Side-chain swaps in a nanobody against a Solanum germin-like protein

The target was a germin-like protein from Solanum, possibly a single domain of it: MLTTYRAQHSGISLVQIDYAPYGLNPPHTHPRGTEVLTVLEGTLYVGFVLSNPGPNMKNKLFTKILHPGDVFVFPIGLIHFQFNVGKTKAVAFLWT

The starting nanobody, numbered sequentially rather than by an antibody scheme: EVQLVESGGGLVQAGGSLRLSCVASGIIDPDSMMAWYRQPPGNERDWVATILKEIPSYADSVKGRFTVSRDNAKNTLYLQMNSLEPEDTATYYCWDMSENIWGQGTLVTVSS

Computed backbone of the complex, before any changes:
């Protein structure tokens, strides 16, 4: 349940993503550069995983609940997700 | 170090059911996303189902037939597969996002 609008010029891409109620943007197998997400409508639960070096250190999961107007940055190369925890549609823009 | 081990695969006739289990050997963040993927013979690994904060999500091809669930007390992720079709034949892999680890896979073969 994703609707996308893509504009690309000078190496910058912009994608609009519509999330159905309780919708998940499933994990992508192709990593992208740094991604910036801005919520336009609804509420998104987002996060990424920071890898820790060494076998005795666990990875760190960073999460946040985003409201309209909030911005979140997904650092380059990190596994991330966006999840609509609400009962209504959510809309976000993703810049890469 | 945490390892994931899948089990429950096997040969089943079309229309049948299987339940896959994925047991973690260590502590998994209960807020982590966990997922099932599958790799059909000769193809790339495809997403099947995800569970995050007890809320499941499914690929369109399996909605209504597959159910993902998680038992944090047992460190186990489950995939109940009903109404299996030959197209469901694949190696099924468990994945944990927070540790970015995969299991070794369990083979499911669905015959006509």

All structures and binding outcomes below were computed, and none was checked by experiment.

1. The first swap was S57→R, in CDR2 of a starting design that could not be placed reliably on the target, so the serine had no known partners. Predicted affinity was lower. The arginine variant had no dependable pose either, leaving the loss unexplained, and the starting design was retained.

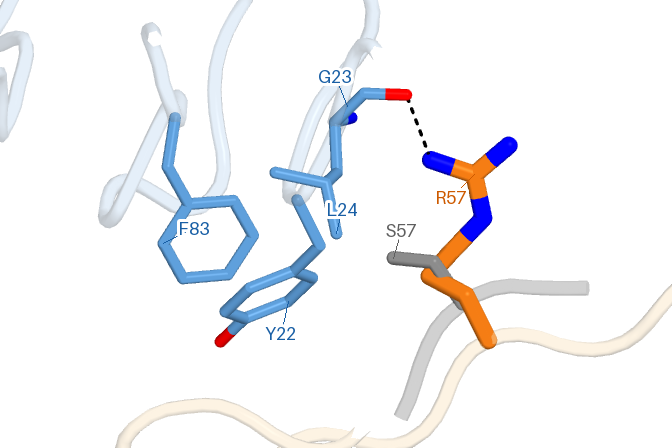
The S57→R swap near target Y22, G23, L24 and F83, with the old side chain in gray, the new one in orange and target residues in blue. Throughout, dashed lines are the polar contacts of just the one model drawn; the description keeps to bonds found in a majority of the models.

2. The next step, D31→S/S32→D/M33→E/L52→Y, altered three residues in CDR1 and one in CDR2, none with assignable contacts. The set was predicted to diminish binding and was dropped. It added net negative charge and an aromatic ring, but with the pose still uncertain, no single change could be blamed.

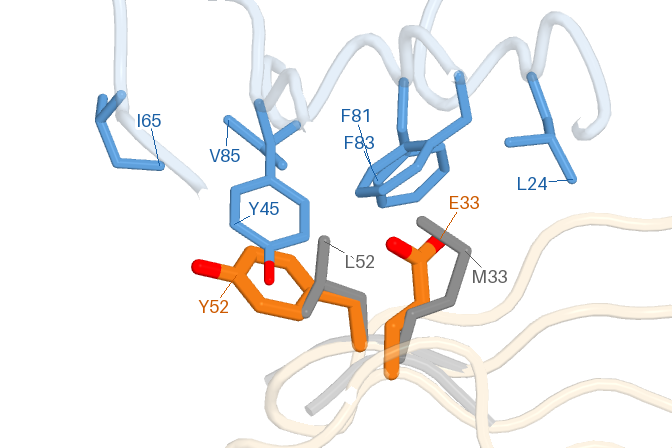
L52→Y and M33→E, with the old binder laid onto the new pose, beside target L24, Y45, I65, F81, F83 and V85.

3. In CDR3, S98→T added a methyl group to a serine whose partners were likewise unknown. The result was a predicted gain, and this became the best design so far. The nanobody now had a credible pose, in which T98 lay against target N59 and made a backbone hydrogen bond to it. Threonine's branched side chain restricts the backbone more than serine's does, and may have steadied the loop in a suitable shape.

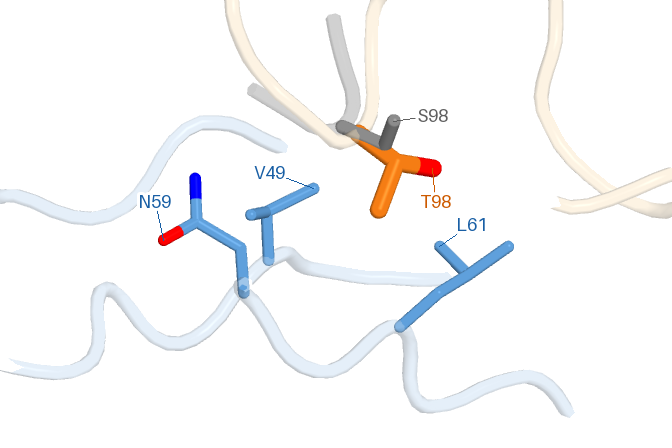
S98→T, shown with target V49, N59 and L61.

4. M97→L changed the neighboring CDR3 residue, a methionine nestled among target P27, V49, I79 and F81. Predicted affinity was essentially unchanged, so methionine stayed. Leucine reached the same partners, suggesting that this nonpolar patch accepted either of two similarly sized hydrophobic side chains.

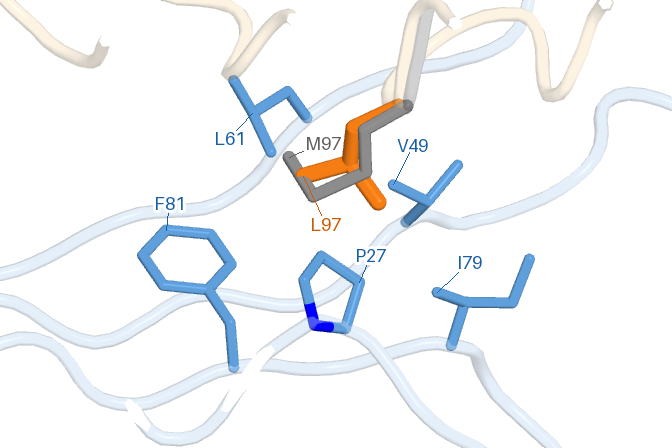
M97→L among target P27, V49, L61, I79 and F81.

5. P56→K/M97→L paired that leucine swap with one at a CDR2 proline that had no consistent contact with the target. The pair made no appreciable difference to predicted binding and was not kept. L97 again met the methionine's partners, K56 grazed target Y22, and binder K53 lost contact with target Y45. These small changes may have offset one another or simply mattered little.

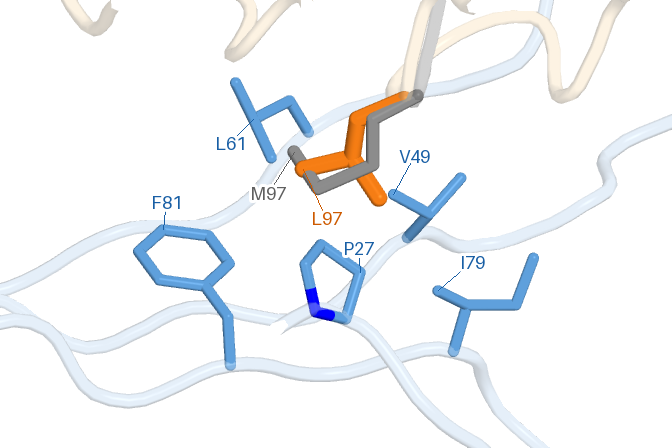
The M97→L swap of this pair, with target P27, V49, L61, I79 and F81.

6. T50→E/L52→V replaced two CDR2 residues: T50, which rested on target L24, and L52, which lay against the rings of target Y45, F81 and F83. A predicted loss followed, and both swaps were discarded. The variant no longer had a reliable pose. A charge beside a nonpolar leucine could have been costly, as could a shorter side chain at the aromatic cluster, but the two effects were not separated.

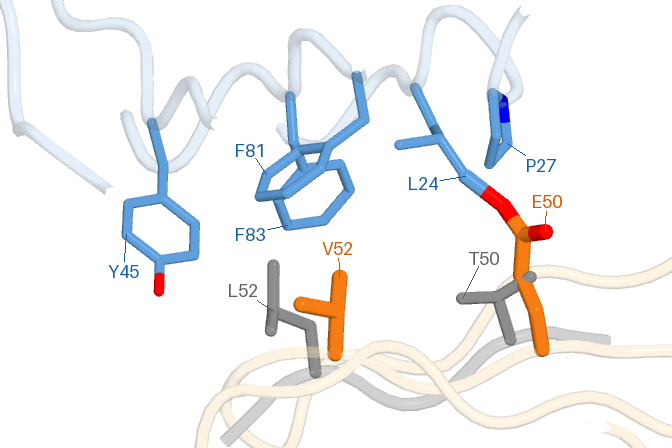
L52→V and T50→E beside target L24, P27, Y45, F81 and F83.

7. Four swaps came together in S32→T/L52→I/I55→Y/P56→K. Beforehand, S32 brushed target L61, L52 sat on the aromatic cluster, I55 touched target Y22, F83 and V85, and P56 had no regular partner. Predicted affinity was higher, and all four were carried forward. T32 and I52 kept their predecessors' contacts, Y55 lay on target Y45, F83 and V85, and K56 skimmed target Y22 and F83. Binder M33 lost target L24, and binder K53 lost target Y45. Aromatic packing between the two tyrosines was a plausible contributor, although the gain belonged to the whole set.

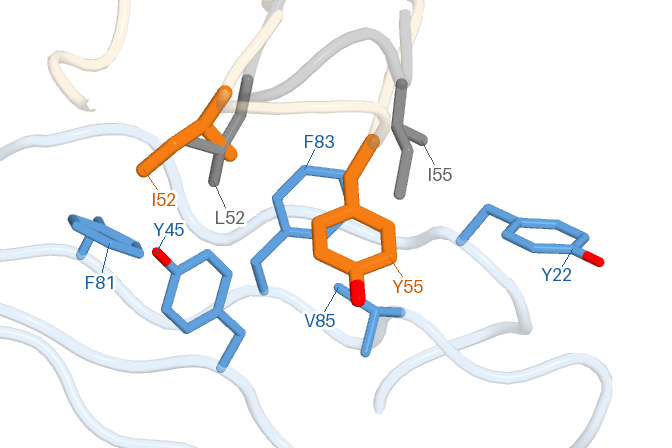
I55→Y and L52→I, with target Y22, Y45, F81, F83 and V85.

8. Y55→N exchanged the tyrosine spanning target Y45, F83 and V85 for a small amide. This was predicted to diminish binding, so tyrosine remained. N55 still met target F83 and V85 but not Y45, and binder W95 lost its contact with target I79. The shorter, more polar residue probably covered this surface less well than the ring had.

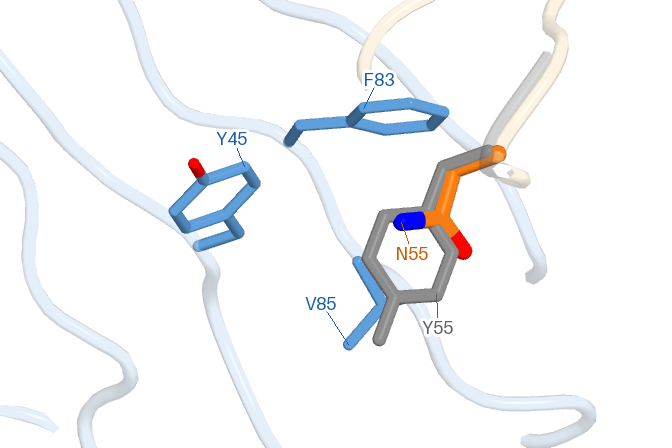
Y55→N next to target Y45, F83 and V85.

9. T50→S removed a methyl group from the threonine resting on target L24. The swap was predicted to boost binding and entered the best design so far. Serine itself only brushed L24, but binder M33 regained contact with that leucine, binder S57 formed a hydrogen bond to its backbone, and binder M97 reached target L61. A smaller residue apparently let the surrounding surfaces settle closer together.

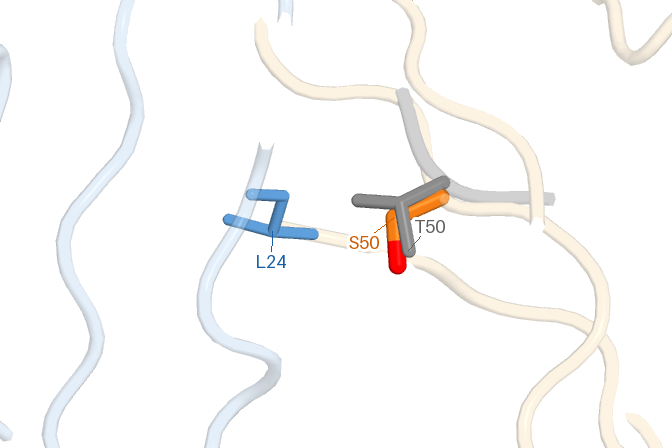
T50→S beside target L24.

10. In CDR1, I27→P replaced an isoleucine that made a backbone hydrogen bond to target K58. Predicted affinity held about level, and isoleucine was retained. The proline made only glancing contact with K58, without the hydrogen bond. Either that bond contributed little or proline's rigidity compensated for it.

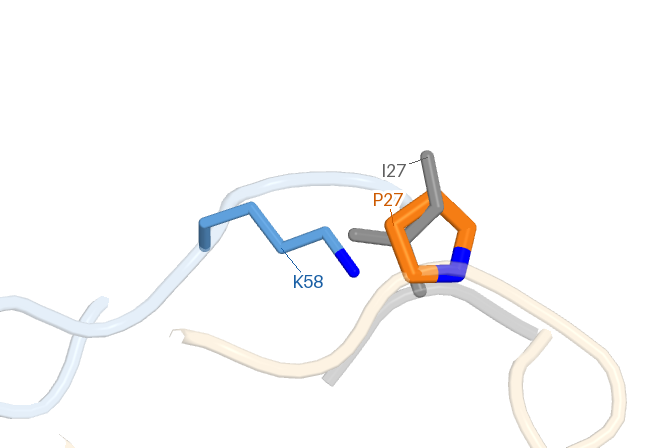
The binder's I27→P swap near target K58.

11. Y55→W/S57→F enlarged two CDR2 residues. Y55 had covered target Y45, F83 and V85, while S57 had touched target L24 and F83 and hydrogen-bonded to the backbone of target Y22 and L24. Predicted affinity was much lower, and the pair was rejected. W55 kept Y45 and V85 but missed F83, while F57 lay against L24 and F83 with neither hydrogen bond. Removal of the serine hydroxyl was a likely cause, though the bulkier tryptophan may have shared in the loss.

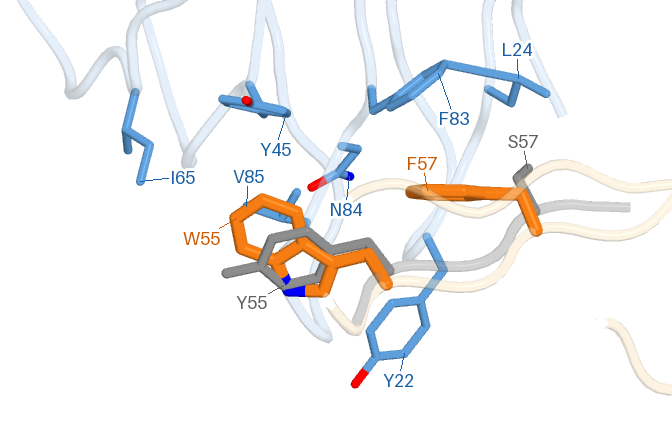
S57→F and Y55→W, with target Y22, L24, Y45, I65, F83, N84 and V85.

12. N100→D introduced a negative charge at a CDR3 asparagine that leaned on target I79. The predicted effect was neutral, and the swap was not adopted. Aspartate, nearly identical in shape, kept the contact, which suggested that the amide itself was unimportant there.

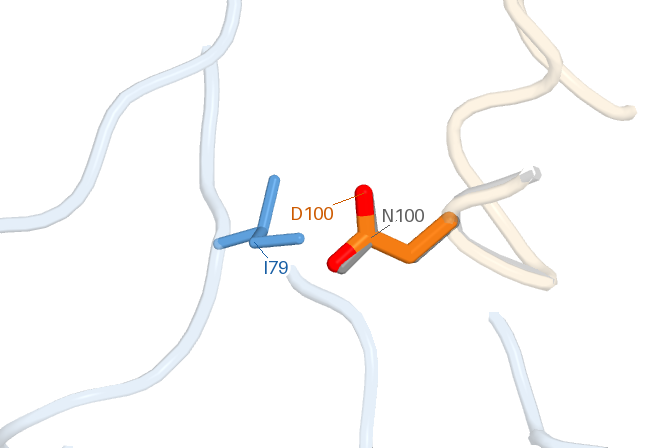
N100→D alongside target I79.

13. T32→L/Y55→V/W95→I/E99→T involved all three CDRs. T32 had grazed target L61, Y55 had covered target Y45, F83 and V85, and W95 had rested on target P27 and I79. E99 had lain along target K58 and N59, hydrogen-bonding to the backbone of the latter. The predicted loss was large, and none of the swaps was kept. No trustworthy pose remained. Removing two aromatic rings and a hydrogen-bonding glutamate probably weakened several parts of the interface at once, but their separate shares were unknown.

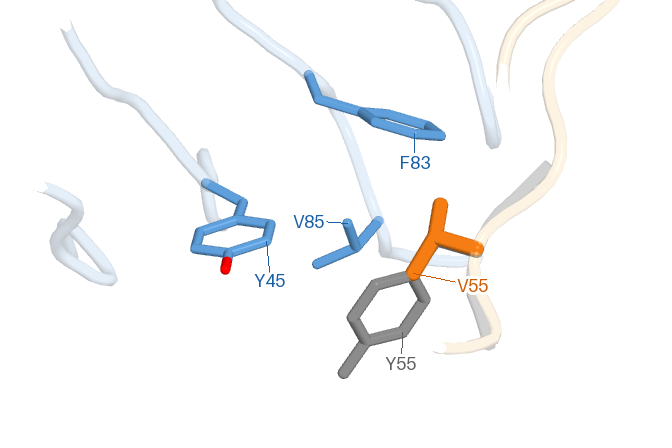
Y55→V, with the variant laid onto the earlier design's pose, beside target Y45, F83 and V85.

14. S57→V changed only the serine that touched target L24 and F83 and bonded to the backbone of target Y22 and L24. It was predicted to diminish binding sharply, and serine stayed. Valine preserved the nonpolar contacts but made neither hydrogen bond, and binder K53 replaced binder Y55 against target Y45. As with phenylalanine in step 11, hydrophobic contact seemed a poor substitute for a small hydroxyl-bearing residue able to satisfy the target's backbone.

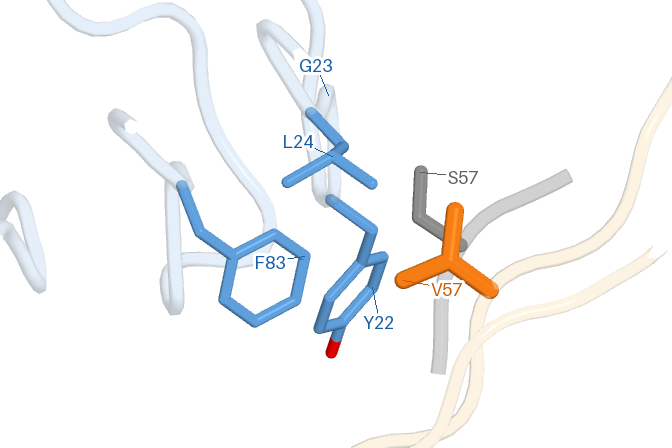
S57→V among target Y22, G23, L24 and F83.

15. I27→S/S50→N altered the isoleucine whose backbone bonded to target K58 and the serine that lightly touched target L24. Predicted affinity came out lower, leaving the best design so far unchanged. S27 kept the backbone bond, while N50 pressed more fully on L24 and binder M33 lost contact with it. This echoed the arrangement with threonine at position 50 and pointed to crowding there, although an effect of S27 could not be excluded.

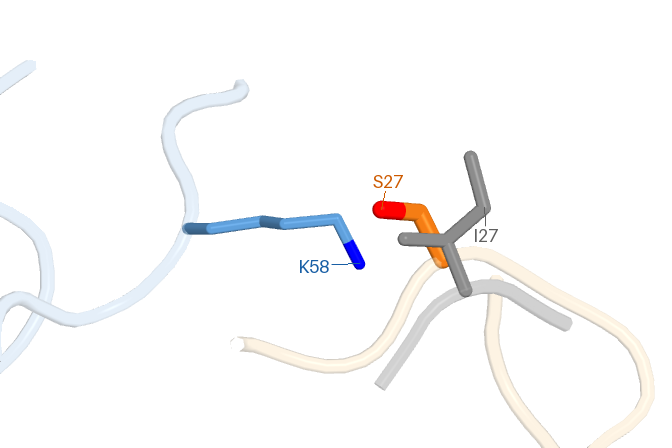
The binder's I27→S swap beside target K58.

16. M97→A cut back the methionine that by now contacted target P27, V49, L61, I79 and F81. A large predicted loss resulted, and the swap was set aside. Alanine only just reached target P27 and V49. Elsewhere, binder S57 lost its bond to the backbone of target L24, while binder K53 gained contact with target Y45. A methyl group probably left the hydrophobic patch underfilled, with effects that spread to CDR2.

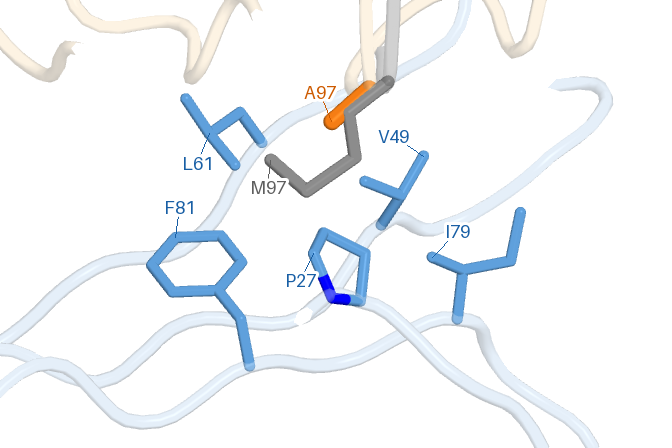
M97→A, shown with target P27, V49, L61, I79 and F81.

17. I27→P/M97→L combined two earlier swaps, replacing the isoleucine bonded through its backbone to target K58 and the methionine on the hydrophobic patch. Together they were predicted to boost binding, and both were kept. Binder P27 had no lasting target contact, and L97 met target P27, V49, I79 and F81 but not L61. The contacts did not explain the gain, and each swap alone had been neutral, though leucine was tested in an earlier design. Reduced flexibility at both sites was one possible reason.

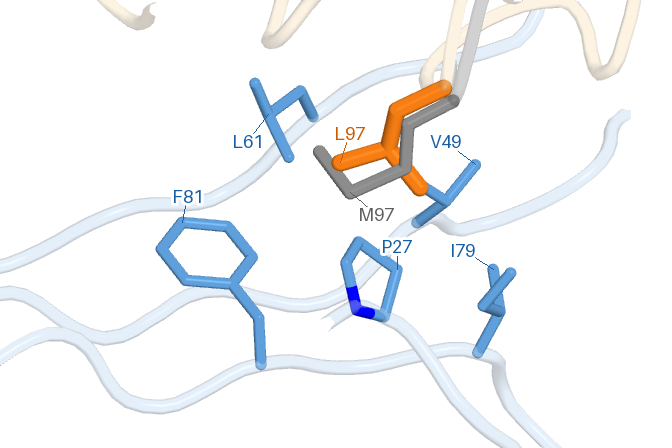
M97→L in this combination, with target P27, V49, L61, I79 and F81.

The design from step 17 was the best overall, carrying I27→P/S32→T/T50→S/L52→I/I55→Y/P56→K/M97→L/S98→T. Its predicted affinity was much higher than that of the start, and its interface was modelled with moderate confidence.

Its sequence was: EVQLVESGGGLVQAGGSLRLSCVASGPIDPDTMMAWYRQPPGNERDWVASIIKEYKSYADSVKGRFTVSRDNAKNTLYLQMNSLEPEDTATYYCWDLTENIWGQGTLVTVSS

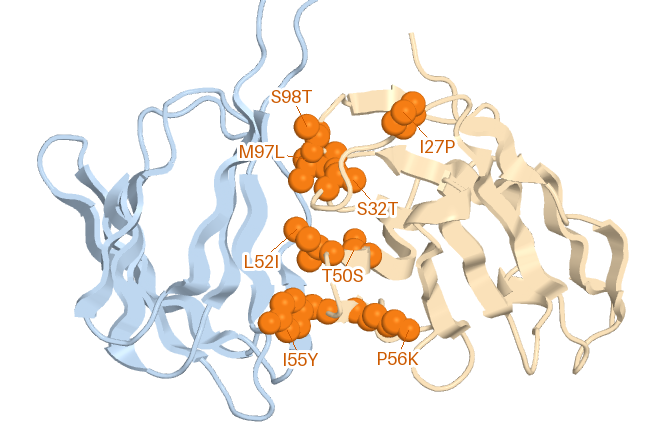
The whole final complex, with the target in pale blue, the binder in pale orange and the side chains that differ from the start as orange spheres.

Against this target, the predictions favored broad nonpolar coverage secured by hydrogen bonds to the target's backbone. In CDR3, position 97 called for a substantial hydrophobic residue, leucine or methionine, against target P27, V49, I79 and F81, with binder W95 alongside. Binder T98 and E99 held the target loop around N59. In CDR2, an aliphatic residue at 52 met target Y45, F81 and F83, and tyrosine at 55 covered target Y45, F83 and V85. Serine was preferred at 57, for its bonds to the backbone of target Y22 and L24, and at 50, where it seemed to leave room for binder M33 to join framework W47 on target L24. Binder positions 27 and 100 were more tolerant.

The predictions argued against truncating residue 97, replacing the hydroxyl at 57 with a hydrophobic group, or trading the ring at 55 for a small side chain. Less directly, they also argued against a larger or charged residue at 50.